# Substitutions in an antibody Fv against an Ellagibacter adenosyltransferase

The target is cob(I)yrinic acid a,c-diamide adenosyltransferase from Ellagibacter.

Target sequence: MIHVYYGDGKGKTTAAMGFALRMLAAGGRVVIVQYLKDGESGEVRMLSDRLGVPVFAGVPTGKFTWEMTNEELAAVRKAHDKNLAAALDEVEASGARLLVLDEVLDALAMGLVDAAAVTRVLKRGTSELEVVLTGRNPSEDIASHADYLTEMVCKKHPFEQGVSSREGVEY

Starting Fv, with VH and VL each numbered sequentially: VH: EVQLVESGGGLVQPGGSLRLSCAASGYTFSSYPMHWVRQAPGKGLEWIGGIEPSEGKIIFSPKFKGRFTISADTSKNTAYLQMNSLRAEDTAVYYCARLYNLNDLDYWGQGTLVTVSS VL: DIQMTQSPSSLSASVGDRVTITCRASSSIEFNFLHWYQQKPGKAPKLLIYSATNRESGVPSRFSGSRSGTDFTLTISSLQPEDFATYYCQQQNGKATFGQGTKVEIK

Predicted starting complex, target first:
Amino acid sequence: MIHVYYGDGKGKTTAAMGFALRMLAAGGRVVIVQYLKDGESGEVRMLSDRLGVPVFAGVPTGKFTWEMTNEELAAVRKAHDKNLAAALDEVEASGARLLVLDEVLDALAMGLVDAAAVTRVLKRGTSELEVVLTGRNPSEDIASHADYLTEMVCKKHPFEQGVSSREGVEY
Amino acid sequence: EVQLVESGGGLVQPGGSLRLSCAASGYTFSSYPMHWVRQAPGKGLEWIGGIEPSEGKIIFSPKFKGRFTISADTSKNTAYLQMNSLRAEDTAVYYCARLYNLNDLDYWGQGTLVTVSS
Amino acid sequence: DIQMTQSPSSLSASVGDRVTITCRASSSIEFNFLHWYQQKPGKAPKLLIYSATNRESGVPSRFSGSRSGTDFTLTISSLQPEDFATYYCQQQNGKATFGQGTKVEIK
Repeated sequence: MIHVYYGDGKGKTTAAMGFALRMLAAGGRVVIVQYLKDGESGEVRMLSDRLGVPVFAGVPTGKFTWEMTNEELAAVRKAHDKNLAAALDEVEASGARLLVLDEVLDALAMGLVDAAAVTRVLKRGTSELEVVLTGRNPSEDIASHADYLTEMVCKKHPFEQGVSSREGVEY
Repeated sequence: EVQLVESGGGLVQPGGSLRLSCAASGYTFSSYPMHWVRQAPGKGLEWIGGIEPSEGKIIFSPKFKGRFTISADTSKNTAYLQMNSLRAEDTAVYYCARLYNLNDLDYWGQGTLVTVSS
Repeated sequence: DIQMTQSPSSLSASVGDRVTITCRASSSIEFNFLHWYQQKPGKAPKLLIYSATNRESGVPSRFSGSRSGTDFTLTISSLQPEDFATYYCQQQNGKATFGQGTKVEIK
């Protein structure tokens, strides 16, 4: 089934990684693709290093997309598409029951991933593979494929009360 | 909720200087670039430049190179636009706007008016 | 640098009309960093559409964005009295570039 976690609220990636932990606890295998990220977050390192989950990430660090040239953006797209292809090979080889496409909705919106390749993943429709997509907003096409469509809405944020970013909580 | 509040506008003579401030609240200031955009009376929007606050990386429109500088103070959640050698054509409303995760300017301040006249 | 040319510069329409505003890029844009803003008189601009086609939260469904090559379109399917404003496209590719604006007047 297809799961879409979207919105401007906190918790989209955390929910996807929580699903990954639940799948592992049930004896299922998990594959993760991260878009627009270097794979260095604490939860991703834990899943990869301690729990053996294959994680496909590795876009250039130290630049935001607004700082990138067209050549750098094209390299990011190529890396994203290569990572998805490698992740799908891993799903087939391992018999994974969960594929997480973290931040894929944002990469789609920017044109930094092959949209047809993502849609083909959603249309493969095996009853044995759960697919999770995260990001700010799904296109109408992506939303139409969702069996679960969950919006994370920010209702209150402590930043107005002087709370700064904290390791393990905000990043 | 995200709020941006500009201040520091006013009347200044040609050749003068002015520093504008943009106070941010409701989000993690250091995580998103802050951009400056101006609008002359009756005219369209004109981008000035932006800053990434955590590392201090700056990009400018070539038009403003040498006269304007952009800075940020992450301890005060505030971005600054320093304007020097002001000219009559710099008369405008000056906005700050947050650059969000898809390179969209999703929140804007109310603007502050700068008038340059002799 | 990429320039954005908006058309028309102004228009008048009646409540209920379908309104279309076009923004053309001066050269091919491979990546989807084009956004639409609404500005009412005396107010700051407000984001309507991001990444060419995505409505910002709270924006009515009568607003939509589309793209064909270097042509980007904002459509208001059924114009309302509160929609009179100036609309700007903006491209973000390293540097930001705004279109000249389109003033929409309600008859």

Every structure and every change in binding described here comes from computation, not from measurement.

## VH N101Y/D104E

Each candidate is compared with its parent, the best design so far, which here is the starting Fv. In CDR-H3, VH Asn101 hydrogen-bonds to target Asp106 and Arg136, and VH Asp104 forms a salt bridge with that arginine. Does N101Y/D104E enhance binding?

No, it sharply reduces predicted binding, and the parent stays. The candidate cannot be placed reliably on the target. A bulky ring and a longer acid may disturb the polar network, but their effects cannot be separated.

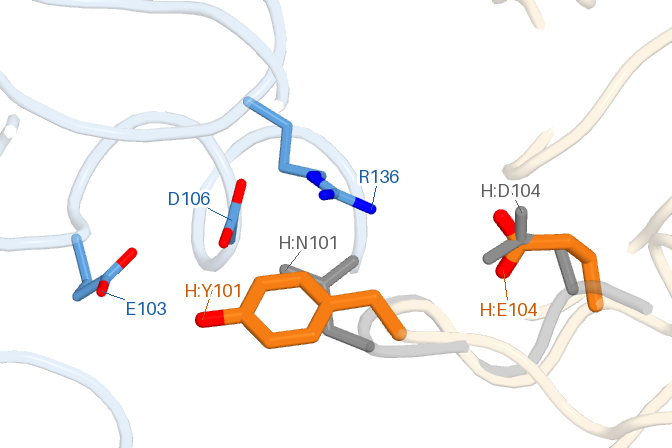
VH N101Y/D104E, with old side chains in gray, new ones in orange, and target Glu103, Asp106 and Arg136 in blue. Only one of the repeated predictions is pictured each time, with dashes for its possible hydrogen bonds; the text goes by what most predictions agree on, which may be fewer bonds.

## VH S31L/D104G

VH Ser31 in CDR-H1 has no stable target contact, while VH Asp104 pairs with target Arg136. Would S31L/D104G compromise the binder's hold?

Yes, the predicted hold is far weaker, and the pair is dropped. Again no dependable bound structure emerges. Glycine cannot form the salt bridge and may loosen CDR-H3, although the leucine could also be responsible.

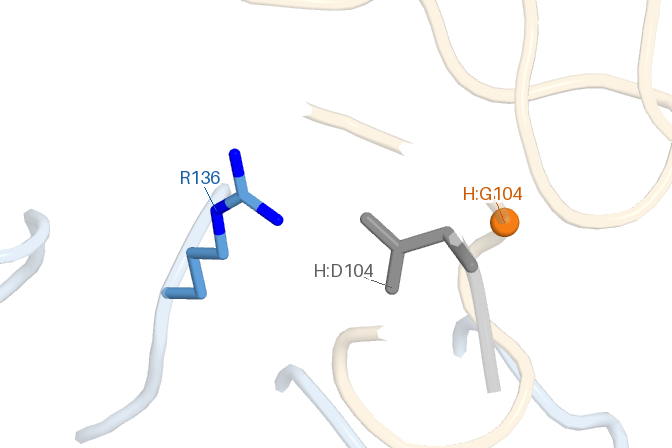
VH D104G beside target Arg136.

## VL E30K

VL Glu30 in CDR-L1 makes no lasting contact with the target, and lysine reverses its charge. Might E30K be expected to bind more poorly?

No, predicted binding is similar, so the parent stays. The lysine finds no steady partner either, which probably explains why the reversal matters little. Elsewhere, VH Leu102 picks up contact with target Thr65.

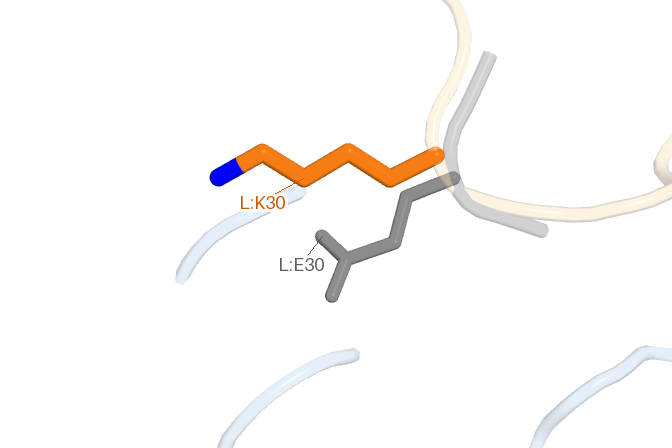
VL E30K, with no target residue near enough to draw.

## VH L102T

VH Leu102 in CDR-H3 rests against target Asp106 and Met110. Does L102T damage the interface?

No, it is predicted to benefit binding, and this candidate becomes the parent. Threonine keeps both contacts and adds a hydrogen bond to target Arg136. VH Asn101 gains a backbone hydrogen bond to target Thr65 but loses its bond to target Asp106, and VH Pro33 meets target Phe64. A small side chain with both a methyl and a hydroxyl plausibly suits this partly charged, partly nonpolar patch better than leucine does.

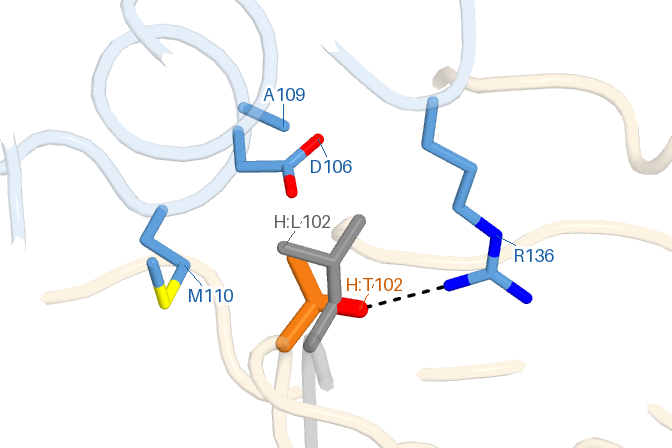
VH L102T among target Asp106, Ala109, Met110 and Arg136.

## VH L99R/D104Y

In CDR-H3, VH Leu99 lies against target Trp66, and VH Asp104 balances the charge of target Arg136. Does L99R/D104Y gain or lose predicted affinity?

It loses a great deal of predicted affinity and is discarded. Its position on the target is too uncertain for contacts to be read. Putting a charge beside the tryptophan and removing the arginine's acidic partner could each be costly. Every candidate that replaces VH Asp104 so far fares badly, but each carries a second substitution.

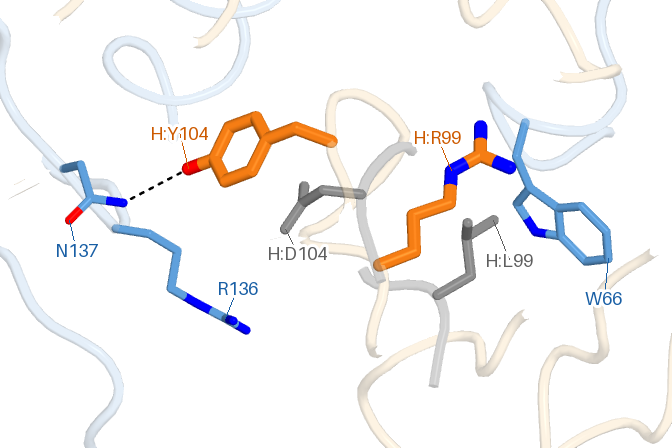
VH L99R/D104Y with target Trp66, Arg136 and Asn137.

## VH S31V

In this parent, VH Ser31 only grazes target Phe64 and Ser165. Is S31V an improvement?

No, it is a large step backward in predicted binding, and serine stays. Valine has no stable target contact. VH Ser30 gains a hydrogen bond to target Ser165, but VH Pro33 leaves target Phe64 and VH Asn101 loses its backbone bond to target Thr65. The branched side chain may shift neighboring loops, though these changes hardly explain so large a loss.

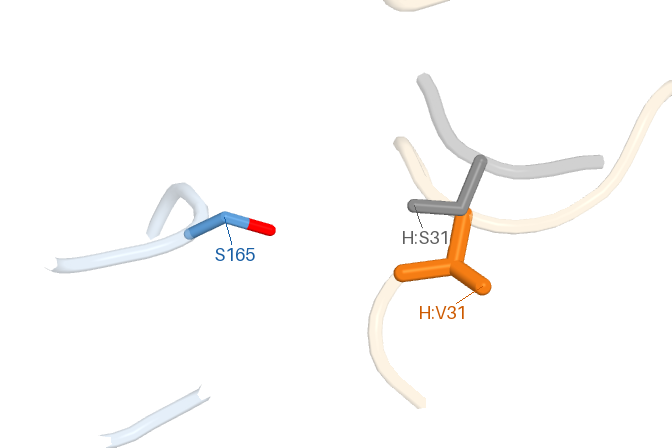
VH S31V near target Ser165.

## VL Y50L

VL Tyr50, a framework residue, packs against target Arg136 and hydrogen-bonds to target Asn137. Does Y50L enhance binding?

No, predicted binding falls steeply, and the parent is kept. Leucine merely brushes those two residues. VH Thr102 loses its hydrogen bond to target Arg136, as does VL Asn32 to the backbone of target Ala109. The binder's own VH Asp106 gains packing and a salt bridge with target Arg136, evidently without compensating. Leucine has neither a flat ring to lay against arginine nor a hydroxyl to offer asparagine, which may explain the loss.

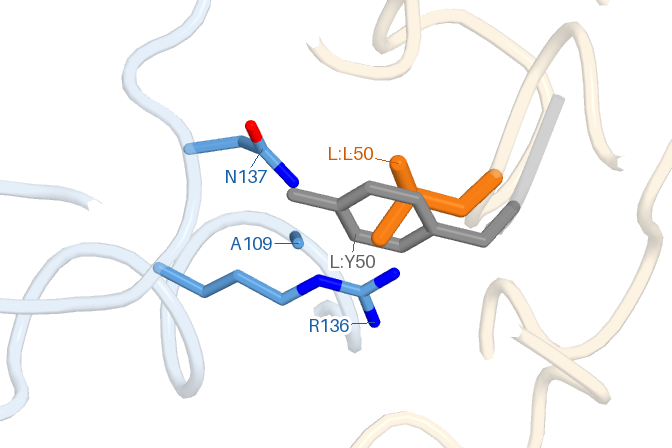
VL Y50L with target Ala109, Arg136 and Asn137.

## VH Y27H/VL Y50W

VH Tyr27 in CDR-H1 lightly touches target His157, while VL Tyr50 engages target Arg136 and Asn137. Would VH Y27H/VL Y50W compromise the hold?

Yes, a weaker hold is predicted, and neither substitution is kept. Histidine makes no steady contact. Tryptophan packs against target Ala109, Arg136 and Asn137 but lacks tyrosine's hydrogen bond, and VH Asn101 loses its backbone bond to target Thr65. Both replacements of VL Tyr50 fit a preference for a ring bearing a hydroxyl, although here the histidine may share the blame.

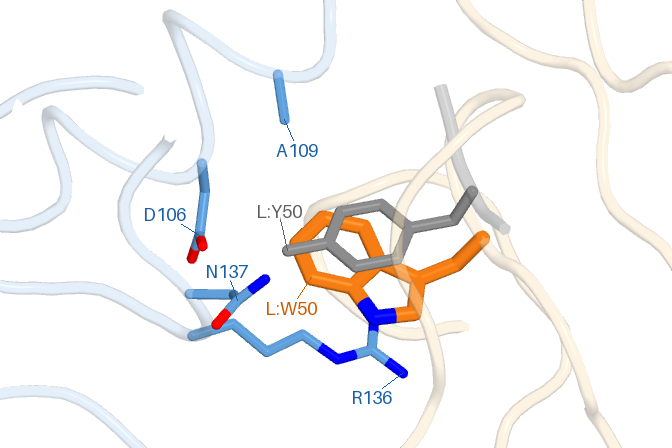
VL Y50W with target Asp106, Ala109, Arg136 and Asn137.

## VH K57R/VL G94R

VH Lys57 in CDR-H2 currently rests against target Glu67. VL Gly94 in CDR-L3 shares a backbone-to-backbone hydrogen bond with target Trp66. Might VH K57R/VL G94R bind more poorly?

No, it is expected to bind better, and both arginines are carried forward. VH Arg57 forms a salt bridge with target Glu67 and bonds to the backbone of target Gly62, as lysine does in the starting Fv. VL Arg94 keeps the backbone bond, adds a hydrogen bond to the backbone of target Glu67, and lies along target Glu67, Met68 and Thr69. VH Ile59 loses contact with that glutamate. Long hydrogen-bond donors seem to suit this stretch, but neither substitution can be credited alone.

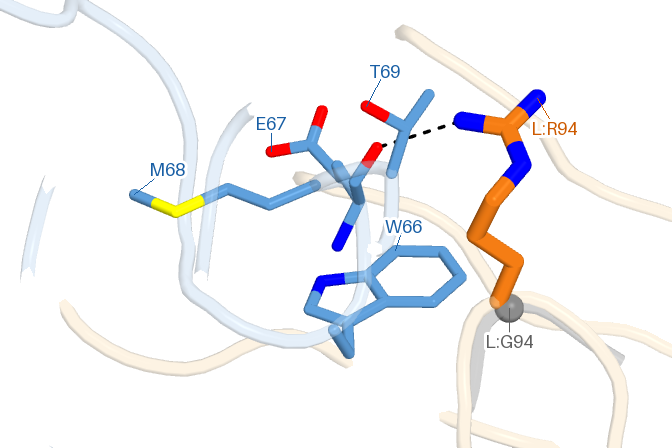
VL G94R alongside target Trp66, Glu67, Met68 and Thr69.

## VH T28Y

VH Thr28 in CDR-H1 just reaches target Ser165. Does T28Y damage the interface?

No, predicted binding holds about level, and the parent stays. Tyrosine packs against target His157, Phe159, Ser164 and Glu170, and hydrogen-bonds to that glutamate. These contacts bring no clear gain, perhaps because immobilizing the ring and displacing water offset them.

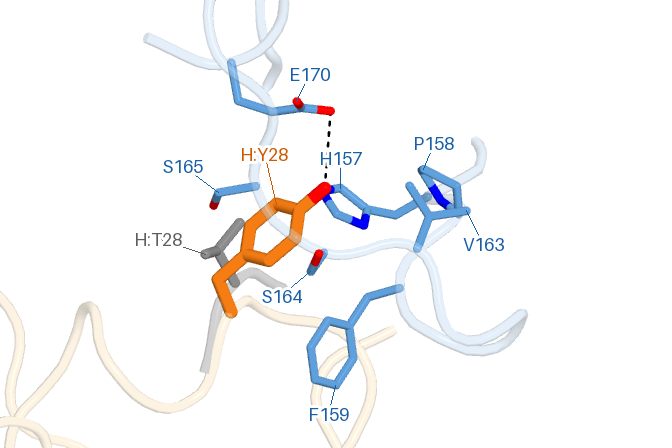
VH T28Y with target His157, Pro158, Phe159, Val163, Ser164, Ser165 and Glu170.

## VH G26Y

VH Gly26, in the same loop, makes only glancing contact with target His157. Does G26Y gain or lose predicted affinity?

Neither; computed affinity is essentially unchanged, and glycine stays. The new ring settles against target His157 and Phe159. As with T28Y, covering more of this patch appears to add little.

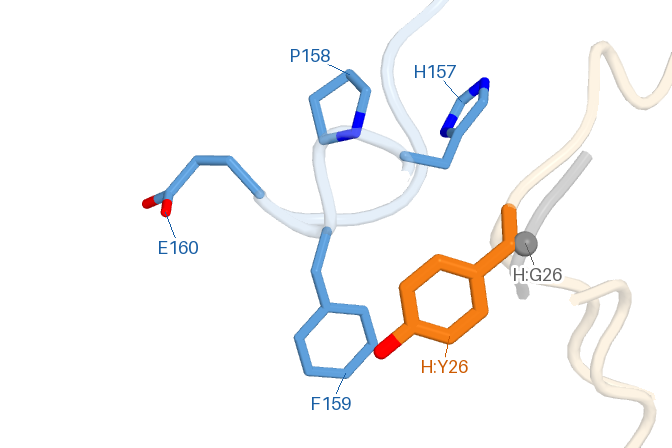
VH G26Y with target His157, Pro158, Phe159 and Glu160.

## VL S51V

VL Ser51 in CDR-L2 sits against target Ala109. Is S51V an improvement over the parent?

No, it is predicted to be on par and is not adopted. Valine only skims target Ala109 and Met110. VL Asn32 loses its hydrogen bonds to both their backbones, and VH Arg57 loses its bond to target Gly62, while VH Ile59 regains contact with target Glu67. The contacts do not explain why these losses cost so little.

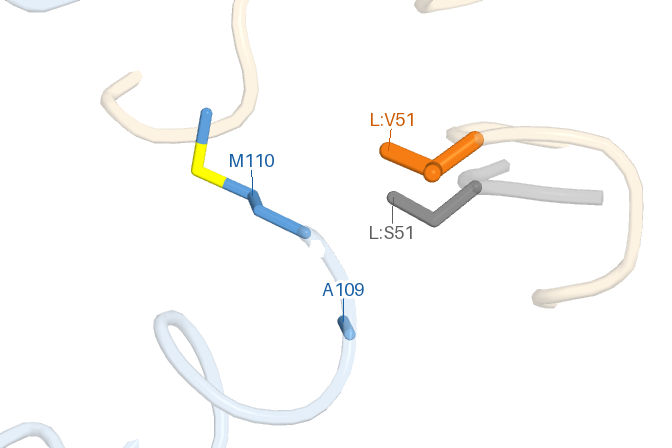
VL S51V next to target Ala109 and Met110.

## VL N54I

VL Asn54, also in CDR-L2, has marginal contact with target Ala109. Does N54I enhance binding?

Yes, it enhances predicted binding, and the candidate becomes the parent. Isoleucine packs against target Ser139, and VL Tyr50 gains a hydrogen bond to the backbone of target Asn137. The branched nonpolar side chain may help both through its own packing and by settling the tyrosine against this target loop.

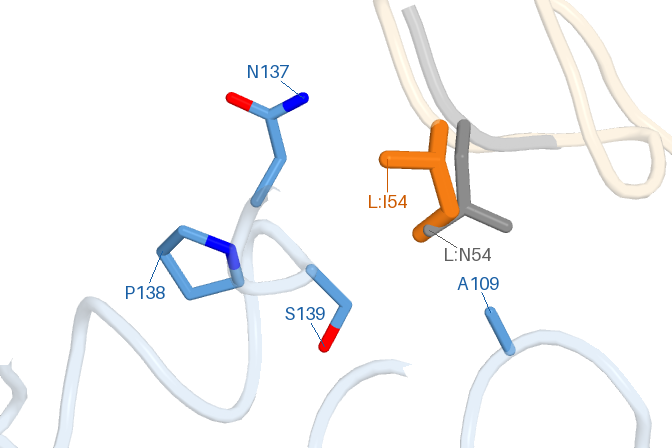
VL N54I with target Ala109, Asn137, Pro138 and Ser139.

## VL E30Y

VL Glu30 still has no regular partner on the target. Would E30Y compromise the hold?

That is unlikely; the predicted hold stays about the same, and the parent is retained. Tyrosine reaches target Asn70 and rests against it. With glutamate, lysine and tyrosine faring alike, this position appears tolerant.

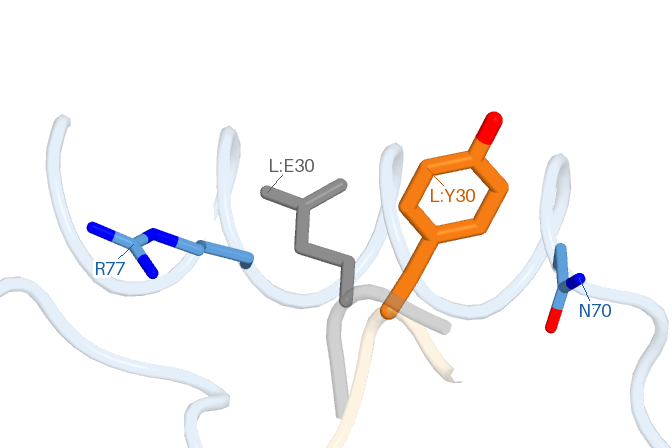
VL E30Y near target Asn70 and Arg77.

## VH N101Q

In the current parent, VH Asn101 hydrogen-bonds to target Asp106 and, through its backbone, to target Thr65. Might N101Q be expected to bind more poorly?

No, similar binding is expected, and asparagine stays. Glutamine preserves both bonds and adds packing against target Asp106, while VL Phe31 gains contact with target Arg77. The site probably accepts the extra methylene because the amide is retained.

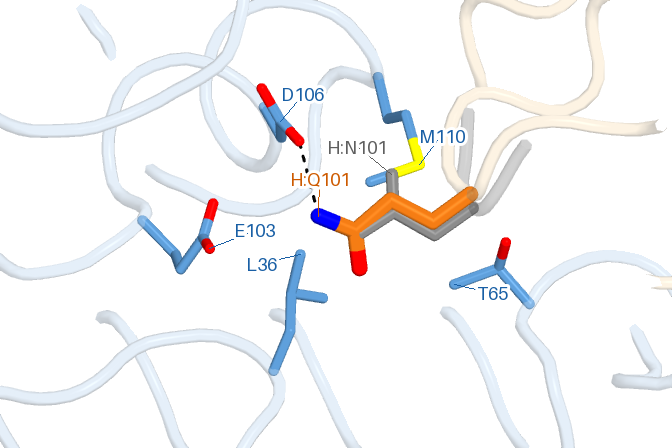
VH N101Q among target Leu36, Thr65, Glu103, Asp106 and Met110.

## VH N103G/VL R94M

VH Asn103 in CDR-H3 hydrogen-bonds to target Thr65 and the backbone of target Trp66, and packs against that tryptophan. VL Arg94 bonds to the backbones of target Trp66 and Glu67, lies along target Glu67 to Thr69, and sits near the like charge of target Lys63. Does VH N103G/VL R94M damage the interface?

Yes, binding is predicted to suffer, and the parent stays. Glycine makes no stable contact. Methionine keeps the bond to target Trp66 and packs against target Glu67 and Met68, but loses the second hydrogen bond and the contact with target Thr69.

Elsewhere, VH His35 leaves target Trp66, VH Arg57 loses its bond to target Gly62, and VH Thr102 leaves target Asp106, although VL Ile54 meets target Ala109. Losing the asparagine may loosen the site around the tryptophan, but methionine could contribute too.

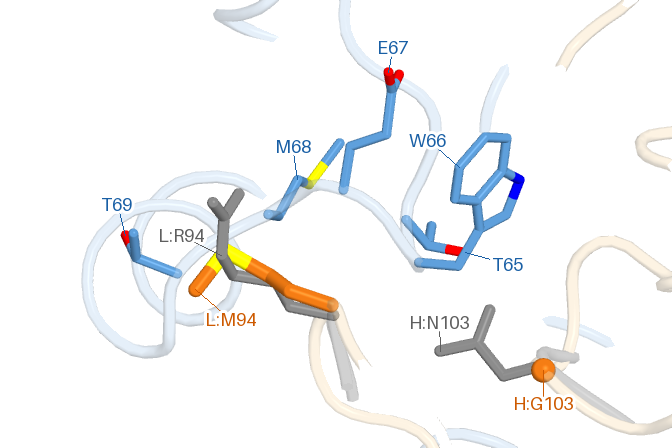
VH N103G/VL R94M with target Thr65, Trp66, Glu67, Met68 and Thr69.

## VL R94Q

VL Arg94 runs along target Trp66 to Thr69, with two hydrogen bonds to the target backbone and its charge near target Lys63. Does R94Q gain or lose predicted affinity?

Neither; modelled affinity is about the same, so arginine remains. Glutamine reproduces the bonds and packing without the like-charge pairing, and VL Phe31 gains contact with target Arg77. This suggests that a long polar side chain serves here with or without a positive charge.

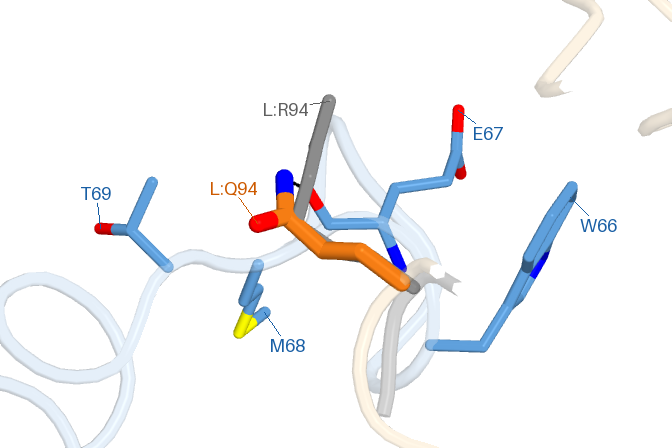
VL R94Q alongside target Trp66, Glu67, Met68 and Thr69.

## VH K57R/L102T with VL N54I/G94R

The best design overall carries these four substitutions. It is predicted to bind far better than the starting Fv, and its interface is modelled with confidence.

Final sequence: VH: EVQLVESGGGLVQPGGSLRLSCAASGYTFSSYPMHWVRQAPGKGLEWIGGIEPSEGRIIFSPKFKGRFTISADTSKNTAYLQMNSLRAEDTAVYYCARLYNTNDLDYWGQGTLVTVSS VL: DIQMTQSPSSLSASVGDRVTITCRASSSIEFNFLHWYQQKPGKAPKLLIYSATIRESGVPSRFSGSRSGTDFTLTISSLQPEDFATYYCQQQNRKATFGQGTKVEIK

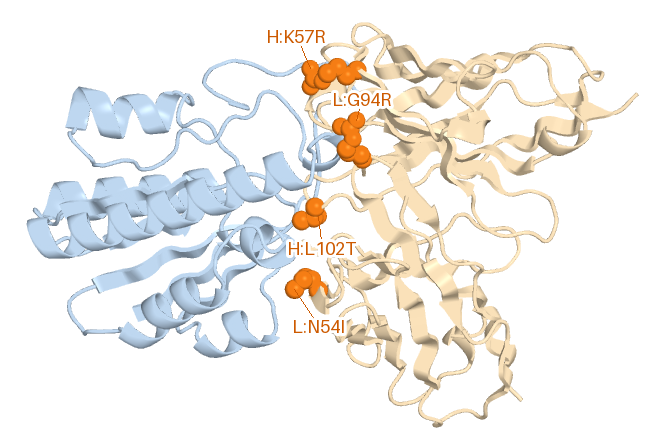
The whole final complex, with the target pale blue, the binder pale orange, and side chains that differ from the start as orange spheres.

## What this target wants from a binder

The predictions favor a binder that surrounds target Trp66, here with VH Pro33, His35, Ile59, Leu99 and Asn103. Beside it, they favor long hydrogen-bond donors around target Glu67: arginine at VH 57 together with arginine or glutamine at VL 94.

Around target Asp106 and Arg136, they favor compact polar side chains: an amide at VH 101, threonine at VH 102 and probably aspartate at VH 104, which joins VL Glu56 in pairing with the arginine. Along target Arg136 to Ser139, tyrosine is preferred at VL 50 and isoleucine at VL 54. VL Phe31 and Phe33 cover the nonpolar patch around target Leu73 and Met110, though no candidate tests them.

The predictions argue against leucine at VL 50 and valine at VH 31. They also discourage bulky replacements at VH 99 and 101, glycine at VH 103 and replacing VH Asp104, although that evidence comes only from paired substitutions. Tyrosines at VH 26, VH 28 or VL 30 add contact without a clear predicted benefit, so refining the fit at the central patches looks more promising than covering more surface.